Designing an antibody Fv against the RimM PRC barrel domain

A phenylalanine at the very end of the target sequence marks this site, alongside a hydrophobic patch and a run of charged side chains. The target is the PRC barrel domain of ribosome maturation factor RimM from Photobacterium profundum. Every structure and effect described here is computed, and none has been measured.

Target: GEEFYWRELYGMSVVTTEGYDLGKVTDILETGSNDVLVVKANLKDAFGQKERLIPFLDEQVIKSIDRTAQRIEVDWDPGF

Starting Fv: VH: QVQLQESGPGLVKPSETLSLTCTVSGFSVSNSALHWVRQAPGKGLEWLGVILGNYVAIYNTPFTSRLTISVDTSKNQFSLKLSSVTAADTAVYYCARDIQGAFSHWGQGTLVTVSS VL: EIVLTQSPDFQSVTPKEKVTITCRASQSIDDILHWYQQKPDQSPKLLIKHASTLVSGIPSRFSGSGSGTDFTLTINSLEAEDAATYYCQQDDRGLYTFGQGTKLEIK

Backbone model:
């Protein structure tokens, strides 16, 4: 099921289309509609964030998933 | 200047739907995490849910079957609908803006009384 | 679900005393813990974010400390205007919870 695919995302780096490293996936929230990536921010995050909630919306927010590089590319405002 | 202001009926009958709107200025609802929090008379704060821009809402577990939070980007507003209300839903309802996980800005709150 | 338990529920204090309020999380939340002050008939006001960061405009007599499960809000020299109810709040993994509150009254 979808839980099986979500395990592959844990630990991946999440980077914006502008190249900003938002952190690493530590959890996924299943909301009954669009799921949400829980992304733990890097230490000394430039935007002061400790954790980010990033909607898992294919094409709209999630731009690519590279399993070899262990990276998820997102269109997301780091200051959200 | 960041401001949030709740509006809606102050009296709702049992079994009906409580409906509130938060009007926001100084920032965009589409690029914000926006919350509803309530406080029953003489009681503590209770988190109801959050909406992430116009993407997705996350609800506190007891409310998942009754609560809908939505956004109107054209009016820079977000709303709460709570169905099947009882006297236990009587509270002051606040909207609040989340910055870095903390509620940095709050509306003034609006009392909603559920009574026959 | 993460539960935040505050202590004490209520405290009557004398001006200029040092006051300590605690908040305990049922599991580790790192430093993702915030403190609010709420006066009667007012909205809550953010005092401290991320356990220890004082919000701009909040008097320096307020401070926060802690990490993991045990957190403390300290008012170093209490003033009469500090009579209020204080809440801790966490935001782990998209779920937000408040402590039950600590009411401070001035003698």
């Amino acid at each position: 099921g979808e839980e099986f695919y979500w395990r592959e995302l844990y630990g991946m780096s999440v980077v914006t289309t502008e190249g900003y490293d938002l952190g690493k996936v530590t959890d996924i929230l299943e909301t009954g509609s669009n799921d949400v990536l829980v992304v733990k921010a890097n230490l000394k995050d430039a935007f002061g964030q400790k954790e980010r909630l990033i909607p898992f919306l294919d094409e709209q927010v999630i731009k690519s998933i590279d399993r070899t590089a262990q990276r998820i590319e997102v269109d997301w405002d780091p200051g959200f | 200047q960041v401001q949030l202001q709740e509006s809606g009926p102050g009296l709702v009958k049992p079994s009906e739907t409580l409906s509130l709107t938060c009007t926001v200025s100084g920032f965009s609802v589409s690029n914000s995490a926006l919350h509803w929090v309530r406080q029953a008379p003489g009681k503590g704060l209770e988190w109801l849910g959050v909406i992430l821009g116009n993407y997705v809402a996350i609800y506190n577990t007891p409310f998942t079957s009754r609560l809908t939070i939505s956004v109107d980007t054209s009016k820079n507003q977000f709303s709460l609908k709570l169905s099947s209300v009882t006297a236990a839903d009587t509270a002051v309802y606040y909207c609040a803006r989340d910055i870095q996980g903390a509620f940095s800005h709050w509306g003034q709150g609006t009392l909603v009384t559920v009574s026959s | 679900e993460i539960v935040l338990t505050q202590s004490p529920d209520f405290q009557s204090v004398t001006p200029k005393e040092k006051v300590t309020i605690t908040c305990r999380a049922s599991q580790s939340i790192d430093d993702i813990l915030h403190w609010y002050q709420q006066k009667p008939d007012q909205s809550p006001k953010l005092l401290i974010k991320h356990a220890s960061t004082l919000v701009s405009g909040i008097p320096s007599r307020f401070s926060g400390s802690g990490s993991g499960t045990d957190f403390t809000l300290t008012i170093n020299s209490l003033e009469a205007e500090d009579a209020a109810t204080y809440y801790c709040q966490q935001d782990d993994r998209g779920l937000y919870t408040f402590g039950q509150g600590t009411k401070l009254e001035i003698k």

HC and LC mark the binder's heavy and light chains, each numbered sequentially. At the start, HC L52, Y55 and V56 in CDR-H2 cover the hydrophobic patch, which includes target V36, L53, P55, W76 and F80. LC D30, D31 and R93 form salt bridges with target K40, K50 and D27, respectively. Each mutant is compared with the template, meaning the best design so far.

1. LC H50N/R93Y replaces a histidine lying against target K50 and an arginine that pairs with target D27 and touches V38. Predicted affinity falls sharply. Both new residues keep the packing, and the backbone hydrogen bond to target E51 survives. Tyrosine cannot make the salt bridge, a plausible cost, though the asparagine may share the blame.

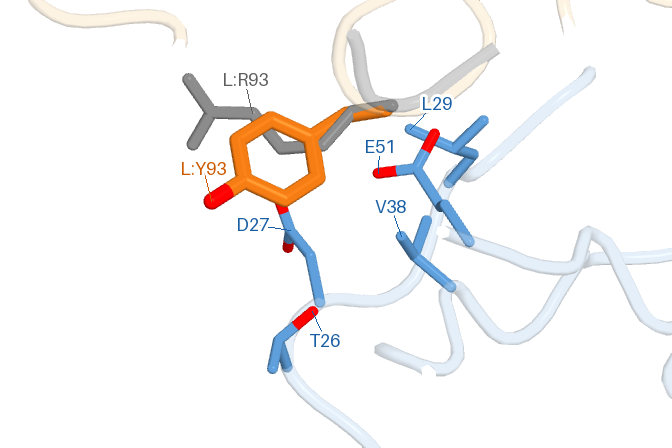
LC R93Y near target D27, V38 and E51, with the old side chain gray, the new one orange and target residues blue. Only one of the repeated predictions is pictured each time, with dashes for its possible hydrogen bonds; the description keeps to bonds found in a majority of the models.

2. HC A33P with LC I32L changes an alanine that grazes target F80 and an isoleucine resting on target K50. Predicted binding is improved, and this becomes the template. Proline packs against F80, leucine keeps the K50 contact, and HC L52 gains target V36 and P55, although HC N31 loses its hydrogen bond to target D77. A snugger hydrophobic fit probably helps, but neither mutation is tested alone.

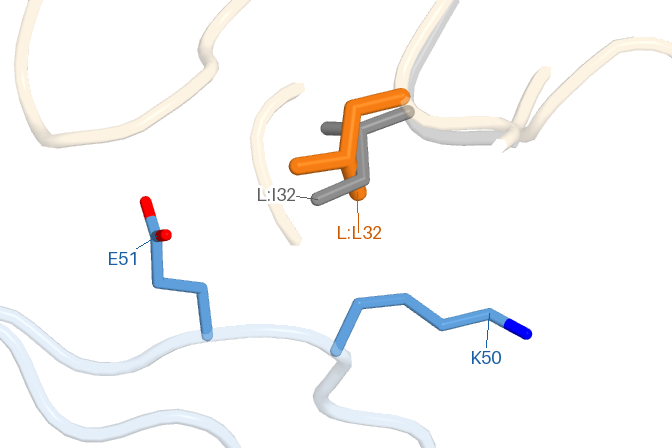
LC I32L beside target K50 and E51.

3. LC D91S/R93N alters an aspartate at the fringe of target E51 and the arginine, which in this template touches target V38 but lacks its salt bridge. The pair is predicted to be harmless but no better, so it is not kept. Asparagine hydrogen-bonds to target D27 and preserves the V38 packing and the backbone bond to E51, which may let it stand in for arginine.

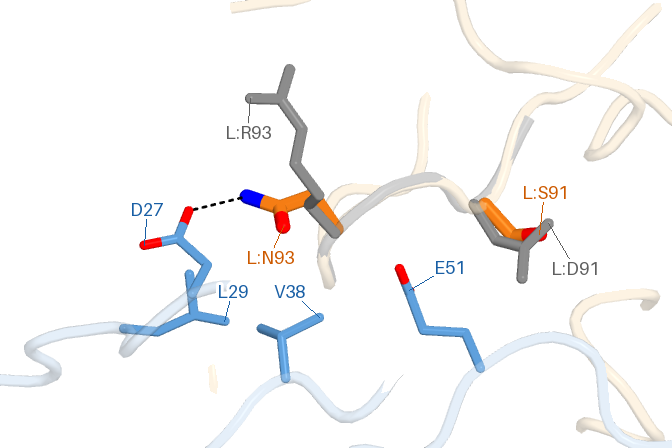
LC D91S/R93N with target D27, V38 and E51.

4. HC N31G/P33Q/L52M changes three neighbors of target F80, of which the leucine also contacts target V36, L53 and P55. This mutant is predicted to bind far more weakly. Methionine trades V36 for target W76, while HC Y55 loses target V61 and its backbone bond to N34. Three more flexible residues may hold the heavy-chain loops less well in place.

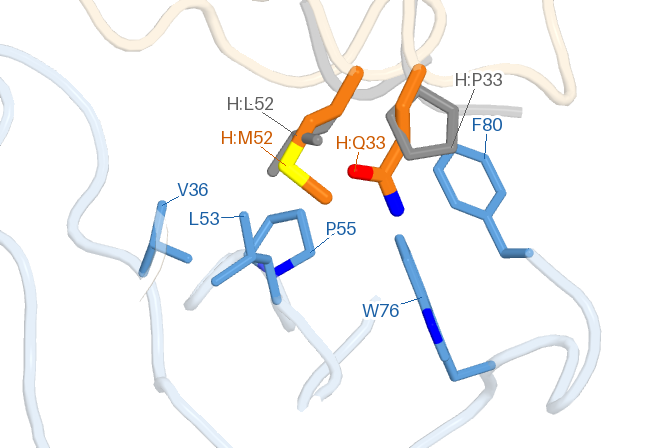
HC P33Q/L52M among target V36, L53, P55, W76 and F80.

5. HC N31S/P33L replaces the asparagine skimming target F80 and the proline seated against it. Predicted binding is reduced. Leucine still reaches F80, but HC L52 loses both that ring and target V36, suggesting that a larger residue at HC position 33 displaces its neighbor.

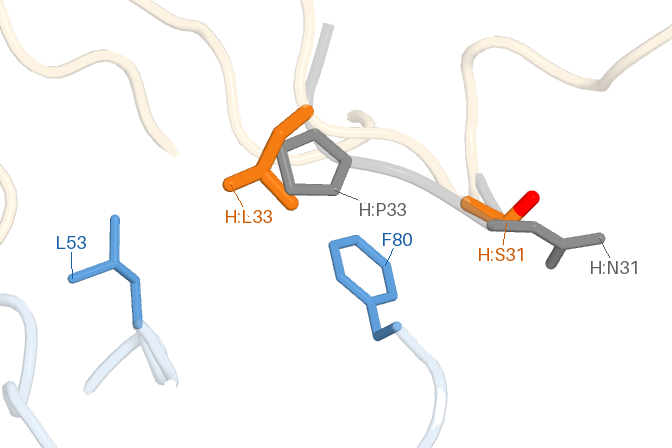
HC N31S/P33L near target L53 and F80.

6. HC N31F with LC D31Q/Y96F changes a salt-bridge partner of target K50, LC D31, and two residues in marginal contact with target F80 and L53. The combination is predicted to be harmful. Glutamine hardly reaches K50, and neither phenylalanine finds new packing. The uncompensated loss of a charge pair is a likely cause.

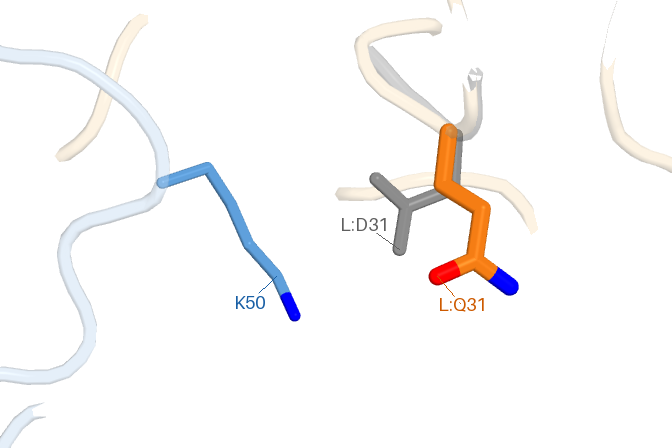
LC D31Q beside target K50.

7. HC S32Y/I58Y puts tyrosines in place of a serine near target F80 and an isoleucine loosely bordering target L29, T31, V36 and L53. Predicted affinity falls steeply. The complex cannot be modelled reliably, so contacts offer no explanation, and crowding by the two rings is only a guess.

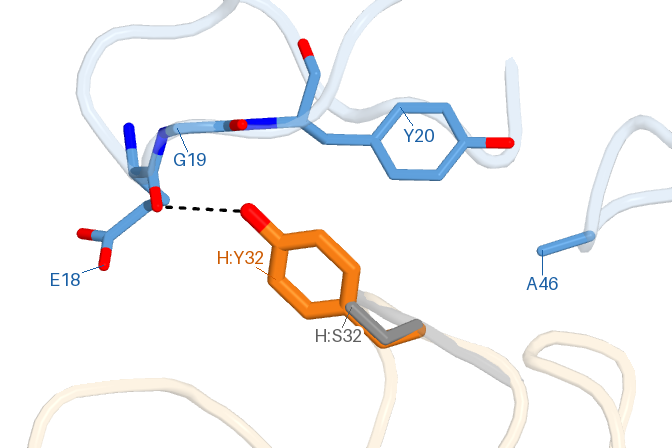
HC S32Y, with the old binder laid onto the new pose, near target E18, G19, Y20 and A46.

8. HC S32M with LC H50Q changes the same serine near target F80 and the histidine against target K50. The mutant is predicted to bind more weakly. Glutamine keeps K50 and adds a hydrogen bond to the backbone of target G48, while methionine gains nothing. HC L52 comes away from target P55, which may outweigh the new bond.

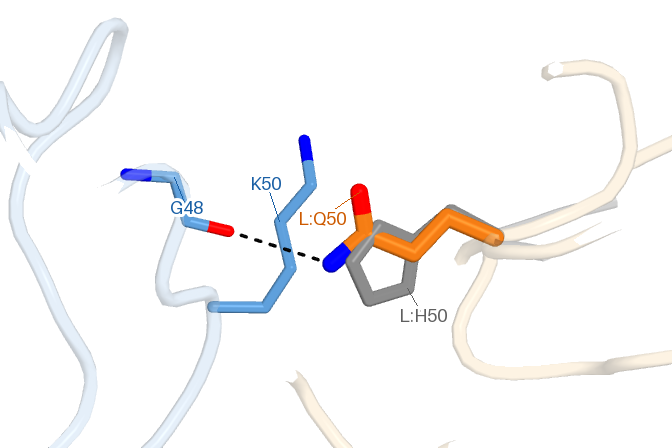
LC H50Q with target G48 and K50.

9. HC N31S with LC D91S swaps two residues that only brush target F80 and E51, respectively. Predicted affinity rises, and both serines enter the template. They remain peripheral, but LC R93 regains its salt bridge with target D27. Removing a negative charge near an acidic surface may help. Both mutations appeared earlier with other partners and no gain, so context seems to matter.

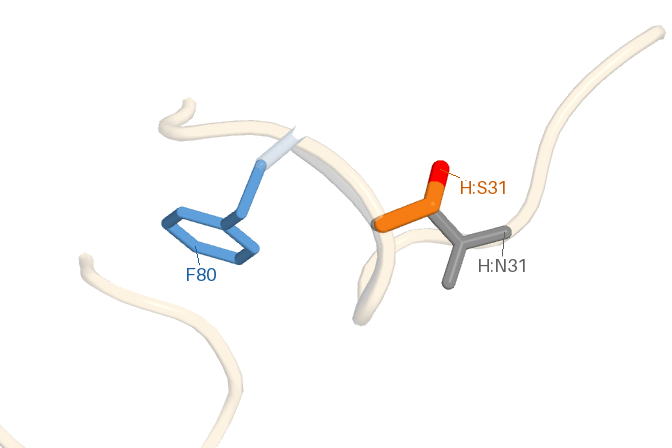
HC N31S beside target F80.

10. HC S32V with LC R93Y replaces the serine at the edge of target F80 and the arginine engaging target D27 and V38. Predicted binding is greatly reduced. Tyrosine retains only the backbone bond to target E51, and HC L52 loses target V36 and P55. As in mutant 1, leaving D27 without its partner is a suspect, though again a second mutation is present.

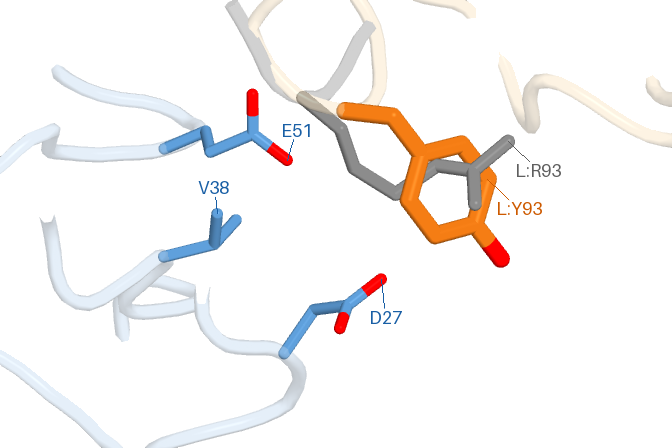
LC R93Y with target D27, V38 and E51.

11. HC L52F with LC D92S changes the leucine spanning target V36, L53, P55 and F80, and an aspartate close to the like-charged target E51. Together they are predicted to be very harmful. Phenylalanine reaches target W76 but gives up V36 and P55, and HC Y55 loses target P55, L57 and V61. The ring probably unseats CDR-H2, swamping any relief of repulsion.

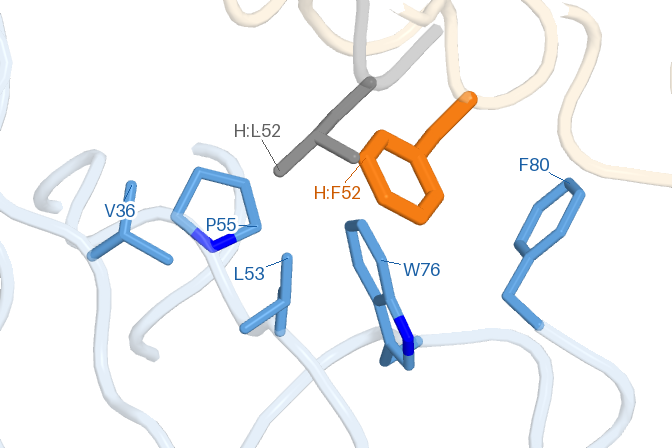
HC L52F among target V36, L53, P55, W76 and F80.

12. HC Q100L with LC D92H removes a glutamine hydrogen-bonded to the backbone of target F47, plus the aspartate near target E51. Predicted affinity falls. Histidine bonds to E51, but leucine can only lie against target G48 and Q49, and the salt bridge from LC D30 to target K40 disappears. The polar contacts lost seem to be worth more than the one gained.

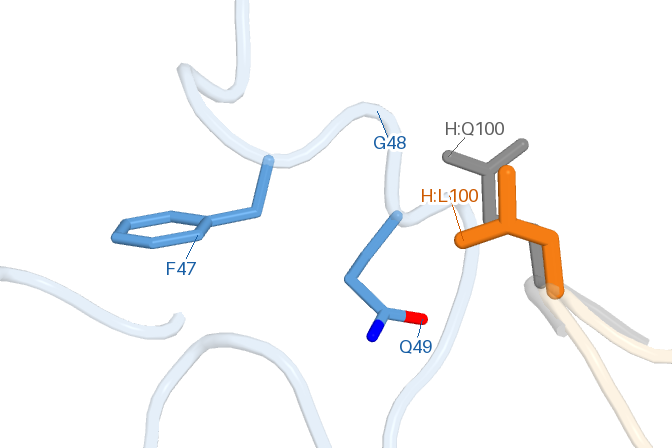
HC Q100L beside target F47, G48 and Q49.

13. HC G53F/Y55S changes a glycine just within reach of target F80 and the tyrosine covering target P55, L57, V61 and W76. Much weaker binding is predicted. Phenylalanine picks up V61, W76 and F80, but serine makes no lasting contact, and HC V56 loses target T31 and V36. An aromatic ring elsewhere in the loop apparently cannot replace the tyrosine.

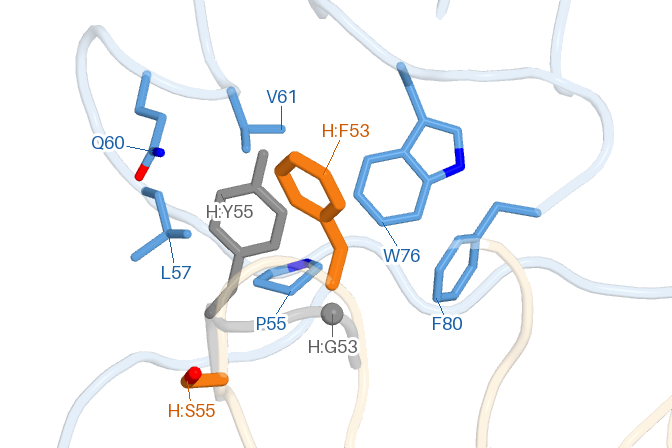
HC G53F/Y55S with target P55, L57, V61, W76 and F80.

14. HC S32Y/P33Q alters the serine bordering target F80 and the proline pressed against it. Predicted binding is strongly reduced. Neither new residue packs firmly on F80, and HC L52 and V56 both shed hydrophobic contacts. This fits the idea that this part of CDR-H1 has little room for larger side chains.

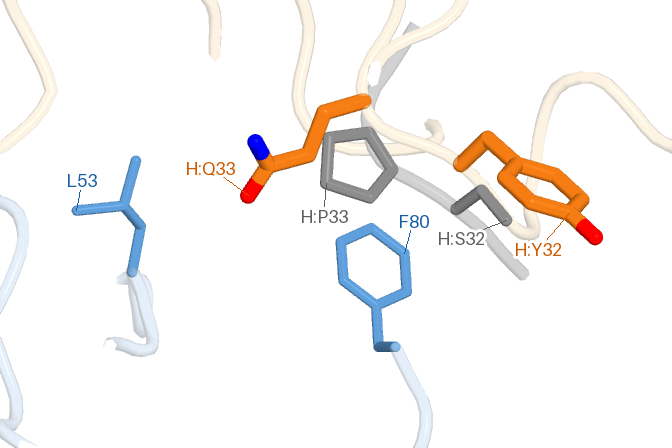
HC S32Y/P33Q near target L53 and F80.

15. LC L32R/D92R substitutes arginines for the leucine on target K50 and the aspartate near target E51. Predicted affinity drops a long way. LC R32 does form a salt bridge with E51, but LC R92 contributes little, and LC D30 loses target K40. So much added positive charge may be unwelcome beside two target lysines.

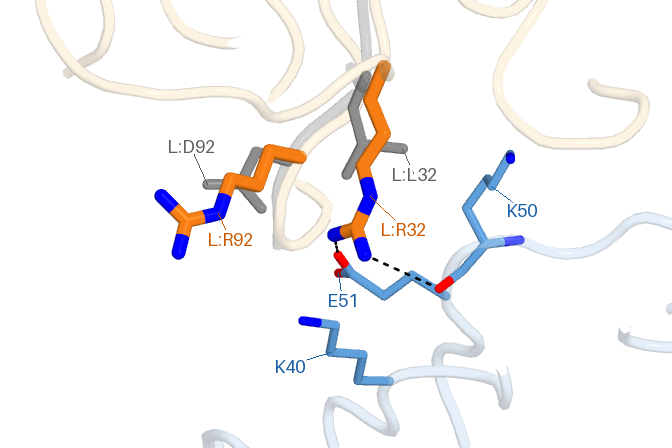
LC L32R/D92R with target K40, K50 and E51.

16. HC V56T with LC D31E/G94M changes a valine on target T31, V36 and P55, the aspartate paired with target K50, and a glycine skirting target L29, E51 and L53. The set is predicted to be very harmful. Glutamate keeps the salt bridge and methionine gains L29 and L53, but threonine loses T31, and the LC D30 bridge to target K40 breaks. The longer side chains may shift the light chain, though the three effects cannot be separated.

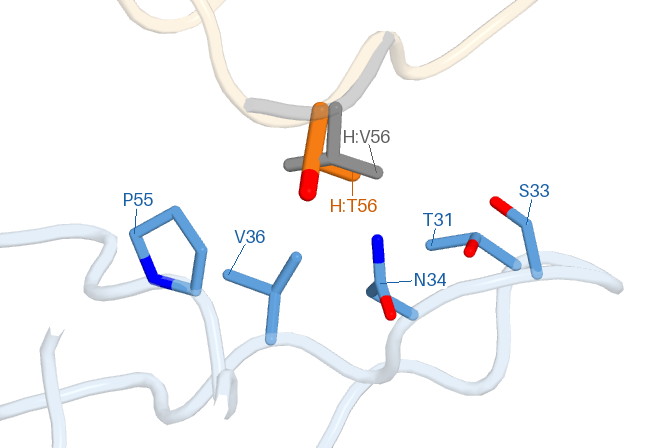
HC V56T among target T31, N34, V36 and P55.

17. HC S31N/N54P with LC L95R restores asparagine at the margin of target F80 and replaces two residues that have no stable target contact. Predicted binding is slightly improved, making this the template. Arginine hydrogen-bonds to the backbone of target E30, while proline stays off the target and might stiffen CDR-H2. Either could explain the small gain.

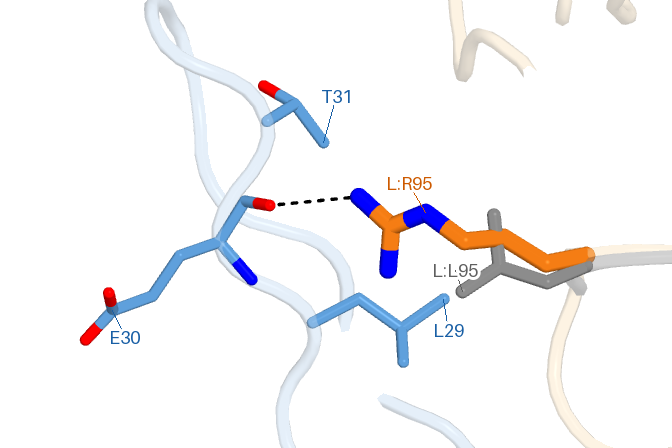
LC L95R beside target L29, E30 and T31.

18. HC S104A with LC S91D/D92W changes a heavy-chain serine that makes no steady contact and two light-chain residues near target E51. Predicted binding is essentially unchanged, and the template stays. Tryptophan only grazes E51, and LC R95 loses its bond to target E30. The nearby negative charge moves from LC position 92 to 91, so the effects may roughly cancel.

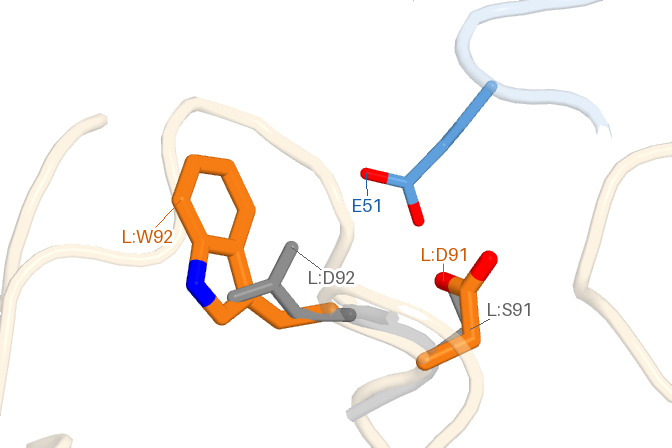
LC S91D/D92W beside target E51.

The best design is mutant 17, which carries HC A33P/N54P and LC I32L/D91S/L95R relative to the start. It is predicted to bind far more tightly than the starting Fv, and its interface is modelled with confidence.

Final Fv: VH: QVQLQESGPGLVKPSETLSLTCTVSGFSVSNSPLHWVRQAPGKGLEWLGVILGPYVAIYNTPFTSRLTISVDTSKNQFSLKLSSVTAADTAVYYCARDIQGAFSHWGQGTLVTVSS VL: EIVLTQSPDFQSVTPKEKVTITCRASQSIDDLLHWYQQKPDQSPKLLIKHASTLVSGIPSRFSGSGSGTDFTLTINSLEAEDAATYYCQQSDRGRYTFGQGTKLEIK

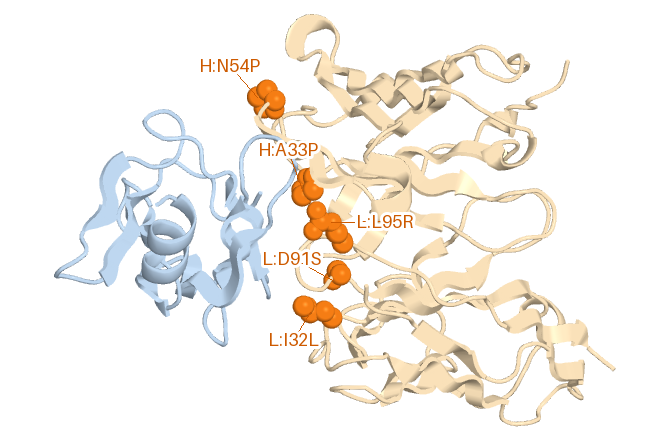
The whole final complex, with the target pale blue, the binder pale orange and side chains that differ from the start as orange spheres.

On the hydrophobic patch, the predictions favor a closely fitted set of side chains: HC P33 against target F80, HC L52 across target V36, L53, P55 and F80, the ring of HC Y55 over target L57, V61 and W76, and a compact HC V56 by target T31 and V36.

Around the polar part of the site, they favor acids at LC positions 30 and 31 for target K40 and K50, LC L32 and H50 along K50, and a hydrogen-bonding HC Q100 for the backbone of target F47. LC position 93 does best as a partner for target D27, with arginine retained and asparagine apparently tolerated. A neutral LC S91 and an LC R95 reaching target E30 both accompany predicted gains.

Since mutations always come in groups, the cautions are inferences. The predictions argue against larger residues at HC positions 32 and 33, methionine or phenylalanine at HC 52, loss of the HC 55 ring, tyrosine at LC 93, and paired arginines beside the target's lysines. Here a new contact seldom makes up for disturbing the existing packing and salt bridges.